# Antibody swaps against a Roadblock/LAMTOR2 domain protein

The target is a Roadblock/LAMTOR2 domain-containing protein from Pseudomonadota, possibly just one domain of it.

Target sequence: MATLNEICKGILGDVEGAVGCAVVDLNSGLMLASAHSVPYFSQTYIDAVAAASVEMFRGKNIVAVEKLLASQRGVPVSKSIQEMQMTTAGTFHFMSVIPEKPDALVVLITSRKANLGMGWSALRRALGEIAPLCP

Starting antibody Fv, numbered sequentially along each chain: VH: QVQLVQSGSEVKKPGASVTVSCKASGYTFTDYLVHWVRQAPGQGLEWIGWILPQNGAINYGQKFEDRVSMTRETSISTAYMELRSLRSDDTAVYYCLTQSIYTSSYFLYWGQGTLVTVSS VL: DIQMTQSPSTLSASVGDRVTITCRASQTVKSWLAWYQQKPGKAPNILIYKASNLYNGVPARFSGGGSGTEFTLTISGLQPDDFATYYCQQNYSRPWTFGQGTKVEIK

Structure prediction before any mutation:
Amino acid sequence: MATLNEICKGILGDVEGAVGCAVVDLNSGLMLASAHSVPYFSQTYIDAVAAASVEMFRGKNIVAVEKLLASQRGVPVSKSIQEMQMTTAGTFHFMSVIPEKPDALVVLITSRKANLGMGWSALRRALGEIAPLCP
Amino acid sequence: QVQLVQSGSEVKKPGASVTVSCKASGYTFTDYLVHWVRQAPGQGLEWIGWILPQNGAINYGQKFEDRVSMTRETSISTAYMELRSLRSDDTAVYYCLTQSIYTSSYFLYWGQGTLVTVSS
Amino acid sequence: DIQMTQSPSTLSASVGDRVTITCRASQTVKSWLAWYQQKPGKAPNILIYKASNLYNGVPARFSGGGSGTEFTLTISGLQPDDFATYYCQQNYSRPWTFGQGTKVEIK
């Protein structure tokens, strides 16, 4: 059976241009797993990306917006952001909550030369393997 | 083979604190979350939280967040749960249990339980 | 928080009977549901994980079914060792929550 770290490493192998992959627990901020393919992808960098991702998906500003939407709609709105695509000058970031385990987030980081469709396809295919290994 | 051995029963007064220990053997302590769950007499089970011994990361249930602290000492493969400001409705059997962070549900082991009684 | 409700609270049955316990979730837990057996004075033991998977060493007379918000535990051919209290538990979303329990009694 594959570990979370082995699954992350597999994603890197499936996507040309992949530089890093991580699984993050959105409740605790815990890095459940990570893998990388470049020497500059330090643990400090991965931790910073994880913290930023938690803020992007579940931070107080997002919660405030969700509360306003809940008030307007008359139904609860929480944990609403499911996916995020971010492009920097040098990288693509593919970020998805795991639908089967909504407190877990998968992050894939690639160079700008990566195929966006292939990146999303590889990440989405891995969600089923990752879900049972998350708390 | 795999064992979780908890500290003995405790009797406490309201307002006091209690710490329950959970010593693990027969597996790699740092590879598994340690969960804490309690069961009041004649009642169901209630999840309190977990700790990852590898790095000390914690996740508490909101009900307990202000009163619970979970720690560990990896050199002796022991997890600890402290519950503060005890009330009579904290009387329960407290269990530690494990969950792998690397593979899905290979095993889930429970400690024998620790009865904590809170009475005047 | 996701509420888990079991029915019945108590069930009387004879050795050899087929019994079914139901667990309902207040919102979907997909298939992330476990069943536990607990005997008096003992810690719970896992029976079923991910709704329908039998844990290693659990007798084949136990089976689990369902998904989403409706789940069942079935014991086919009840044995004397099966008189116990049974709990469902969701591990889909924190906080993890348990059903209130179903006591299976001899009669």
């Amino acid at each position: 059976m594959a570990t979370l770290n082995e699954i992350c490493k597999g994603i890197l192998g499936d996507v040309e241009g992949a530089v890093g992959c991580a699984v993050v627990d959105l409740n605790s901020g815990l890095m459940l797993a990570s893998a990388h393919s470049v020497p500059y992808f330090s643990q400090t960098y991965i931790d910073a990306v994880a913290a930023a991702s938690v803020e992007m998906f579940r931070g107080k500003n997002i919660v405030a917006v969700e509360k306003l939407l809940a008030s307007q709609r008359g139904v609860p709105v929480s944990k609403s952001i499911q996916e995020m695509q971010m492009t920097t000058a040098g990288t693509f970031h593919f970020m998805s909550v795991i639908p089967e385990k909504p407190d877990a987030l998968v992050v894939l980081i690639t160079s700008r030369k990566a195929n966006l469709g292939m990146g999303w396809s590889a990440l989405r295919r891995a969600l089923g393997e990752i879900a049972p290994l998350c708390p | 083979q795999v064992q979780l051995v908890q500290s003995g029963s405790e009797v406490k007064k309201p307002g006091a604190s209690v710490t329950v220990s959970c010593k693990a053997s027969g597996y790699t302590f740092t590879d598994y979350l340690v969960h804490w769950v309690r069961q009041a007499p004649g009642q169901g089970l209630e999840w309190i939280g977990w700790i990852l011994p590898q790095n000390g990361a914690i996740n508490y249930g909101q009900k307990f967040e202000d009163r619970v602290s979970m720690t560990r000492e990896t050199s002796i493969s022991t997890a600890y749960m402290e519950l503060r400001s005890l009330r009579s409705d904290d009387t329960a059997v407290y269990y530690c249990l494990t969950q792998s962070i690397y593979t899905s549900s290979y095993f889930l082991y429970w400690g024998q339980g620790t009865l904590v009684t809170v009475s005047s | 928080d996701i509420q888990m409700t079991q029915s019945p609270s108590t069930l009387s049955a004879s050795v050899g009977d087929r019994v079914t316990i139901t667990c309902r979730a207040s919102q979907t837990v997909k298939s992330w549901l476990a069943w536990y057996q607990q005997k008096p004075g003992k810690a719970p033991n896992i029976l079923i994980y991910k709704a329908s998977n039998l844990y290693n060493g659990v007798p084949a007379r136990f089976s689990g079914g369902g998904s989403g918000t409706e789940f069942t535990l079935t014991i086919s051919g009840l044995q004397p060792d099966d008189f116990a209290t049974y709990y469902c538990q969701q591990n889909y979303s924190r906080p993890w929550t348990f059903g209130q329990g179903t006591k299976v009694e001899i009669k």

Every verdict on binding comes from a predicted interface score, and the structures too are computed rather than measured.

## Step 1: heavy I58E, light N91S and R94M

Heavy I58 in CDR-H2 grazes target S28. In CDR-L3, the light N91 backbone hydrogen-bonds to target K101, and light R94 forms salt bridges with target D25 and D103. The variant is far inferior to the start by the score. It has no reliable pose, so contacts cannot say which swap is responsible.

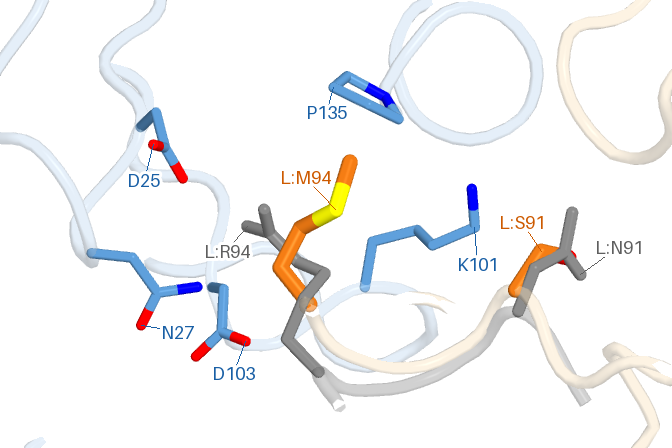
Light R94M and N91S with target D25, N27, K101, D103 and P135, showing old side chains in gray, new ones in orange and target residues in blue. Dashes in these pictures mark polar contacts in a single prediction; the description keeps to bonds found in a majority of the models.

## Step 2: heavy I58E, light N91S

The swaps beside target S28 and K101 recur, with light R94 intact. By the score, this pair is also far inferior to the start. The pose stays uncertain, but the drop evidently does not require losing the arginine.

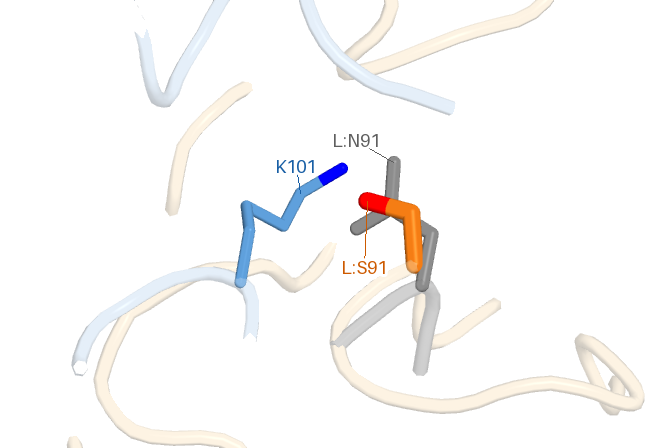
Light N91S with target K101.

## Step 3: heavy I58E, I101V and Y102S, light R94M

Heavy I58E and light R94M return alongside swaps in CDR-H3, where heavy I101 brushes target L133 and heavy Y102 rests on target T3. This combination is superior by the score and becomes the current lead.

The pose shifts. Light M94 gives up the salt bridges, keeps a backbone hydrogen bond to target D103 and meets target P135. Heavy V101 lies against target P132, heavy S102 against target M1 and heavy D31 against target T3, while heavy W50 trades target L30 for D25 and L32. Nonpolar contact with the prolines may offset the lost charge pairs, though no swap is isolated.

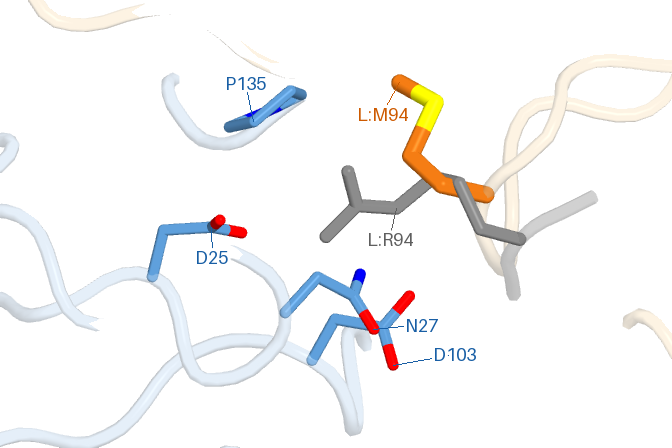
Light R94M with target D25, N27, D103 and P135.

## Step 4: heavy A57G, S100G and T103Q

Heavy A57 in CDR-H2 sits against target L30. In CDR-H3, heavy S100 skims target M1 and heavy T103 has no lasting contact. The result is superior by the score, and these swaps join the current lead.

The new residues touch the target only lightly. Elsewhere, heavy W50 regains target L30, heavy N59 meets target S28, and heavy Q99 hydrogen-bonds to the target P132 backbone, while heavy V101 and S102 lose their packing. The glycines may let neighboring residues settle differently.

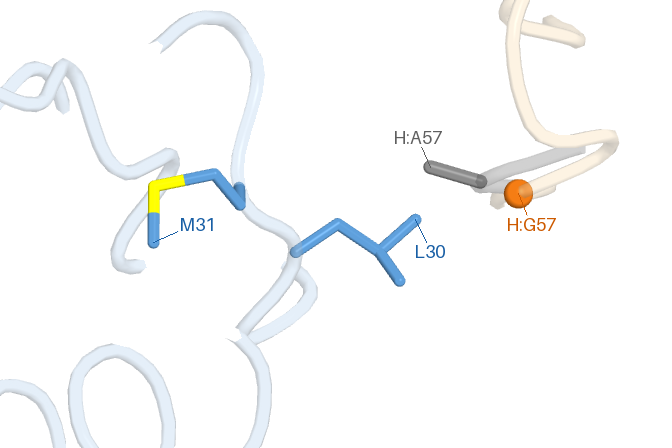
Heavy A57G with target L30 and M31.

## Step 5: heavy H35S, L52M and S105E

Heavy H35 in CDR-H1 grazes target P135, heavy L52 in CDR-H2 contacts target L32, and heavy S105 in CDR-H3 nestles against target M1, P132 and L133. Against the current lead, the variant is far inferior by the score. No dependable pose emerges. A glutamate could be costly among those nonpolar side chains, but the other swaps may matter too.

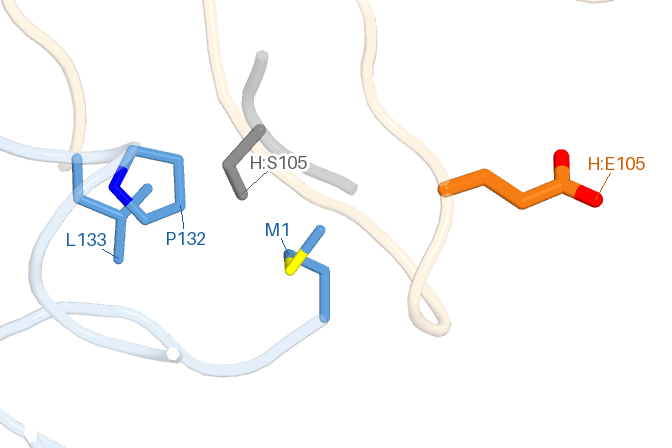
Heavy S105E overlaid on the earlier pose, with target M1, P132 and L133.

## Step 6: heavy W50I and N55S, light W32Y

In CDR-H2, heavy W50 spans target L30, L32 and P135, and heavy N55 brushes target M31. Light W32 in CDR-L1 covers target E100, K101, A131 and P132 and hydrogen-bonds to the E100 backbone. The score rates this design far inferior.

Heavy I50 retains only target P135, and heavy S55 makes no steady contact. Light Y32 still hydrogen-bonds to target E100 but misses P132, which also loses its bond from heavy Q99. Each tryptophan bridges separate stretches of the target, which smaller side chains probably do less well.

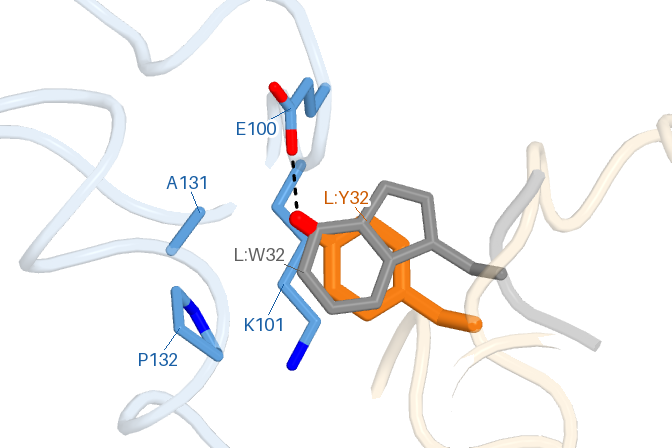
Light W32Y with target E100, K101, A131 and P132.

## Step 7: heavy L52F and Q103D, light W32F and M94F

Heavy L52 rests on target L32, and heavy Q103 skims target M1. Light W32 covers the patch around target E100, while light M94 meets target P135. The outcome is far inferior by the score, with no trustworthy placement. Phenylalanine lacks tryptophan's hydrogen-bond donor and may crowd the leucine and methionine sites, though both explanations are conjecture.

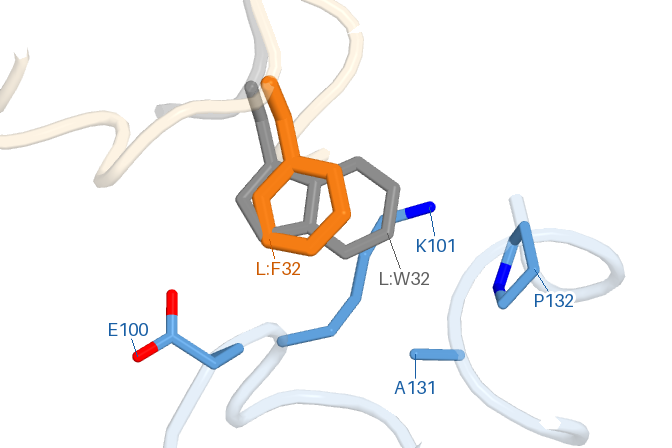
Light W32F overlaid on the earlier pose, with target E100, K101, A131 and P132.

## Step 8: heavy L33Q and S104G

Heavy L33 in CDR-H1 presses against target P135, and heavy S104 in CDR-H3 lightly touches target M1 and P132. The pair proves far inferior by the score. Its pose is unresolved. A polar amide may suit the proline ring less well than leucine, or the added glycine may loosen the loop.

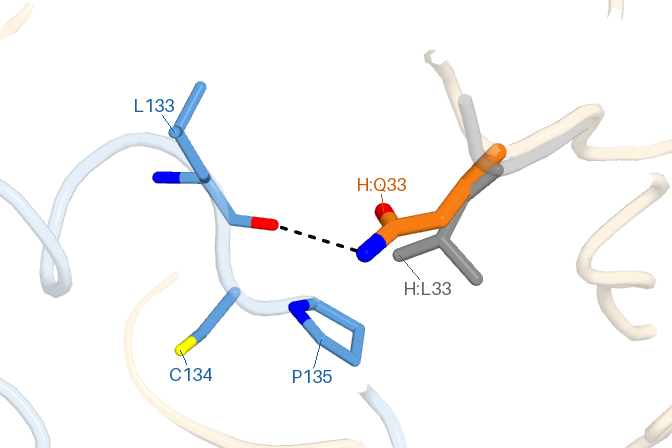
Heavy L33Q with target L133, C134 and P135.

## Step 9: heavy F107L, light N91S

Heavy F107 in CDR-H3 has no persistent target contact, and light N91 bonds through its backbone to target K101. Superior by the score, this variant becomes the current lead.

Light S91 keeps that bond, which needs no particular side chain, and heavy L107 remains off the target. The contacts do not explain the gain. Light N91S also appears in the inferior designs of steps 1 and 2, so the accompanying sequence seems to matter.

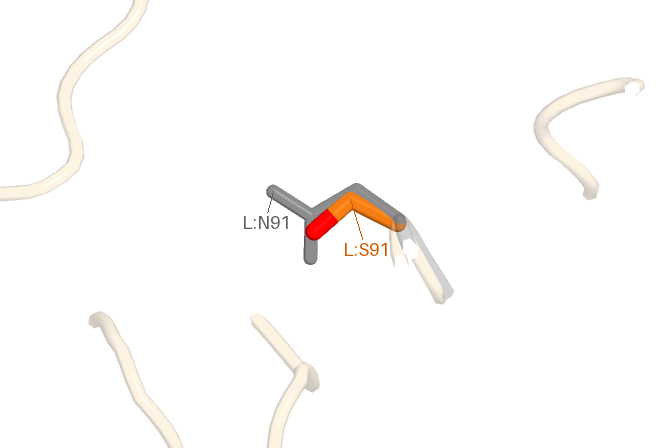
Light N91S, with no target residue close enough to draw.

## Step 10: heavy Q54T, light S31N and W32F

Heavy Q54 in CDR-H2 hydrogen-bonds to target N5 and the target L32 backbone. In CDR-L1, light S31 has no steady partner, while light W32 reaches from target E100 to P132. By the score, the change is far inferior.

Neither heavy T54 nor light N31 holds a contact. Light F32 touches target E100 and P102 without a hydrogen bond, and light K30 loses target P99 and E100. Threonine's shorter reach and the missing indole NH plausibly both contribute.

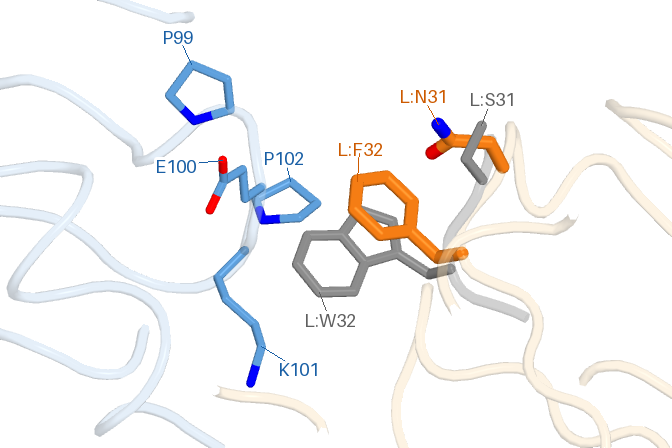
Light W32F and S31N with target P99, E100, K101 and P102, the old binder overlaid on the new pose.

## Step 11: heavy Q99R, light W32Y

Heavy Q99 in CDR-H3 hydrogen-bonds to the target backbone at P132 and C134, as light W32 does at E100. This design is far inferior by the score. It cannot be placed reliably. Arginine may be too long to reproduce glutamine's bonds, but the loss of tryptophan confounds that reading.

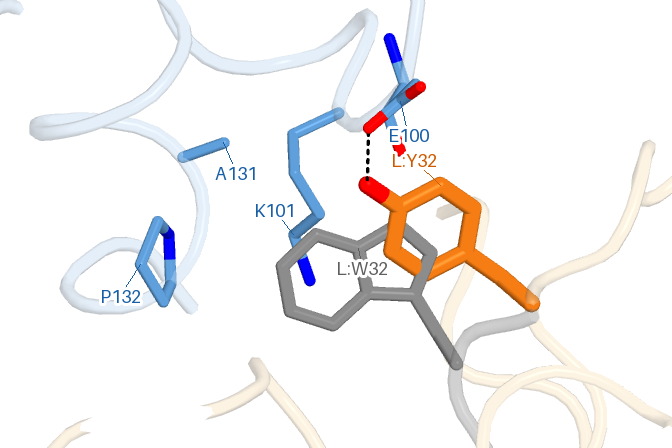
Light W32Y with target E100, K101, A131 and P132.

## Step 12: heavy L52F, light Y92S

Heavy L52 contacts target L32, and light Y92 in CDR-L3 lies across target E100 and P102. The score marks the pair as far inferior.

Heavy F52 still meets target L32. Light S92 only grazes target E100 and K101, and neighboring light S91 loses its backbone bond to target K101. Removing the tyrosine ring looks the likelier cause, since it may also steady the loop.

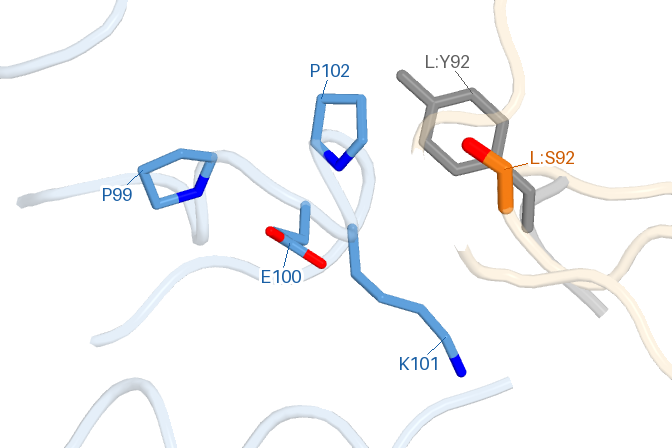
Light Y92S with target P99, E100, K101 and P102.

## Step 13: heavy N55F, G57F, N59H and S102L

Heavy N55, G57 and S102 brush target M31, L30 and M1 respectively, and heavy N59 in CDR-H2 sits against target S28. Together the swaps are far inferior by the score. No convincing pose results. Although much of the nearby surface is nonpolar, there may be too little room for this added bulk.

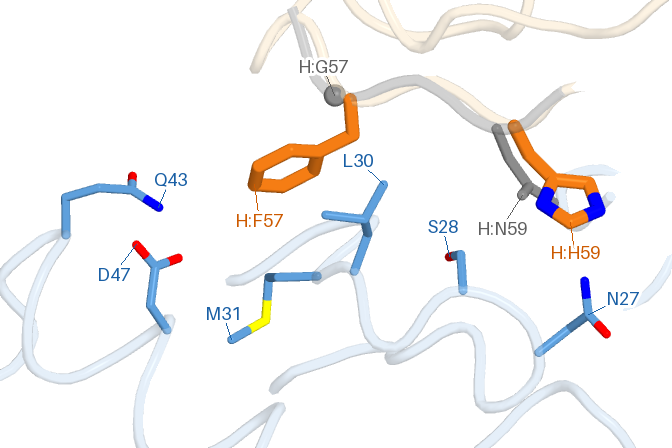
Heavy N59H and G57F overlaid on the earlier pose, with target residues including N27, S28, L30 and M31.

## Step 14: heavy D31L, N55R and S104F

Heavy D31 in CDR-H1 rests on target T3, while heavy N55 and S104 skim target M31 and M1 respectively. The variant comes out far inferior by the score. Larger side chains might crowd the interface edge, but without a settled pose the cause stays open.

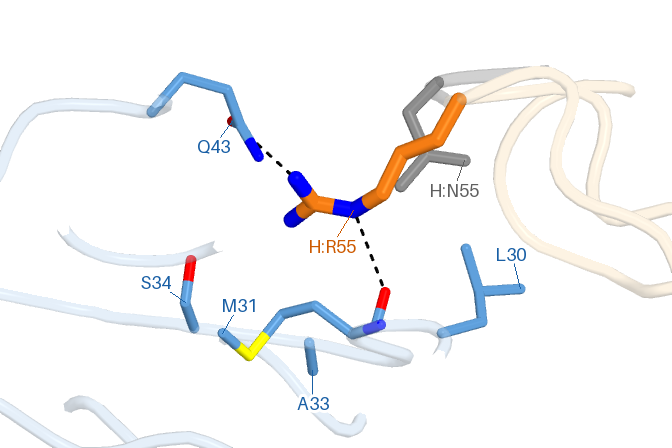
Heavy N55R with target L30, M31, A33, S34 and Q43.

## Step 15: heavy Y32D and G57L

Heavy Y32 in CDR-H1 just reaches target T3, and heavy G57 grazes target L30. The result, by the score, is far inferior, and its pose is uncertain. Together with steps 4 and 13, this suggests that heavy position 57 favors a small residue, although it never changes alone.

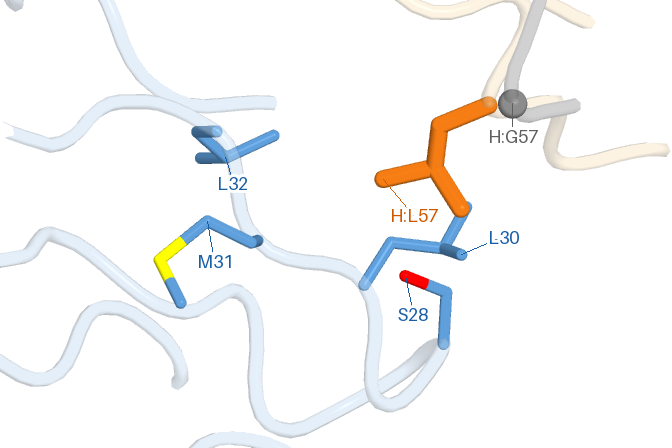
Heavy G57L overlaid on the earlier pose, with target S28, L30, M31 and L32.

## Step 16: heavy G100Y, S102R and Y106W, light S93N

In CDR-H3, heavy G100 brushes target L133, heavy S102 skims target M1, and heavy Y106 leans on target P132. Light S93 in CDR-L3 lightly touches target D103. This variant is inferior by the score, so the current lead stands.

Heavy W106 keeps target P132, heavy Y100 has no stable contact, and heavy R102 and light N93 remain marginal. Heavy V101 gains target L133. The larger residues add little direct packing, and the contacts do not clearly explain the decline.

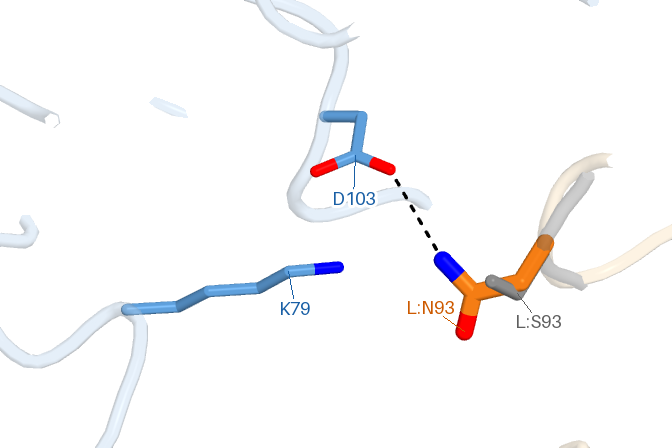
Light S93N with target K79 and D103.

## The resulting design and what the predictions favor

The best design comes from step 9 and is far superior to the start by the score, with a confidently predicted interface. It carries heavy A57G, I58E, S100G, I101V, Y102S, T103Q and F107L, plus light N91S and R94M.

Final sequence: VH: QVQLVQSGSEVKKPGASVTVSCKASGYTFTDYLVHWVRQAPGQGLEWIGWILPQNGGENYGQKFEDRVSMTRETSISTAYMELRSLRSDDTAVYYCLTQGVSQSSYLLYWGQGTLVTVSS VL: DIQMTQSPSTLSASVGDRVTITCRASQTVKSWLAWYQQKPGKAPNILIYKASNLYNGVPARFSGGGSGTEFTLTISGLQPDDFATYYCQQSYSMPWTFGQGTKVEIK

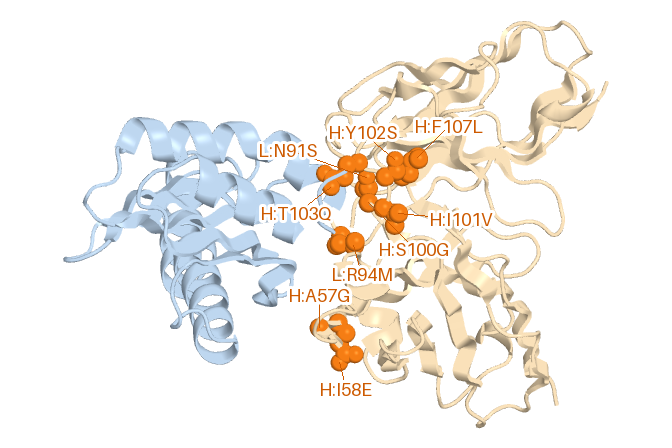
The whole final complex, with the target pale blue, the binder pale orange and side chains that differ from the start as orange spheres.

The predictions favor nonpolar cover for the target's strand residues L30 and L32 and its terminal P135, supplied by heavy L33, W50 and L52 and light M94. They favor aromatic rings over the target's E100–P102 loop and helical P132, supplied by light W32, light Y92 and heavy Y106. Glutamines at heavy 54 and 99 add hydrogen bonds to the target backbone, as does light K30, while heavy D31 and N59 meet the small polar target residues T3 and S28. The starting salt bridges from light R94 appear dispensable.

Because swaps always come in groups, advice on single positions is inferred. Predicted binding is best with heavy 57 kept small, and falls in designs that shrink the interface tryptophans or light Y92, put glutamine at heavy 33 or glutamate at heavy 105, or load lightly touching positions in CDR-H2 and CDR-H3 with bulky side chains.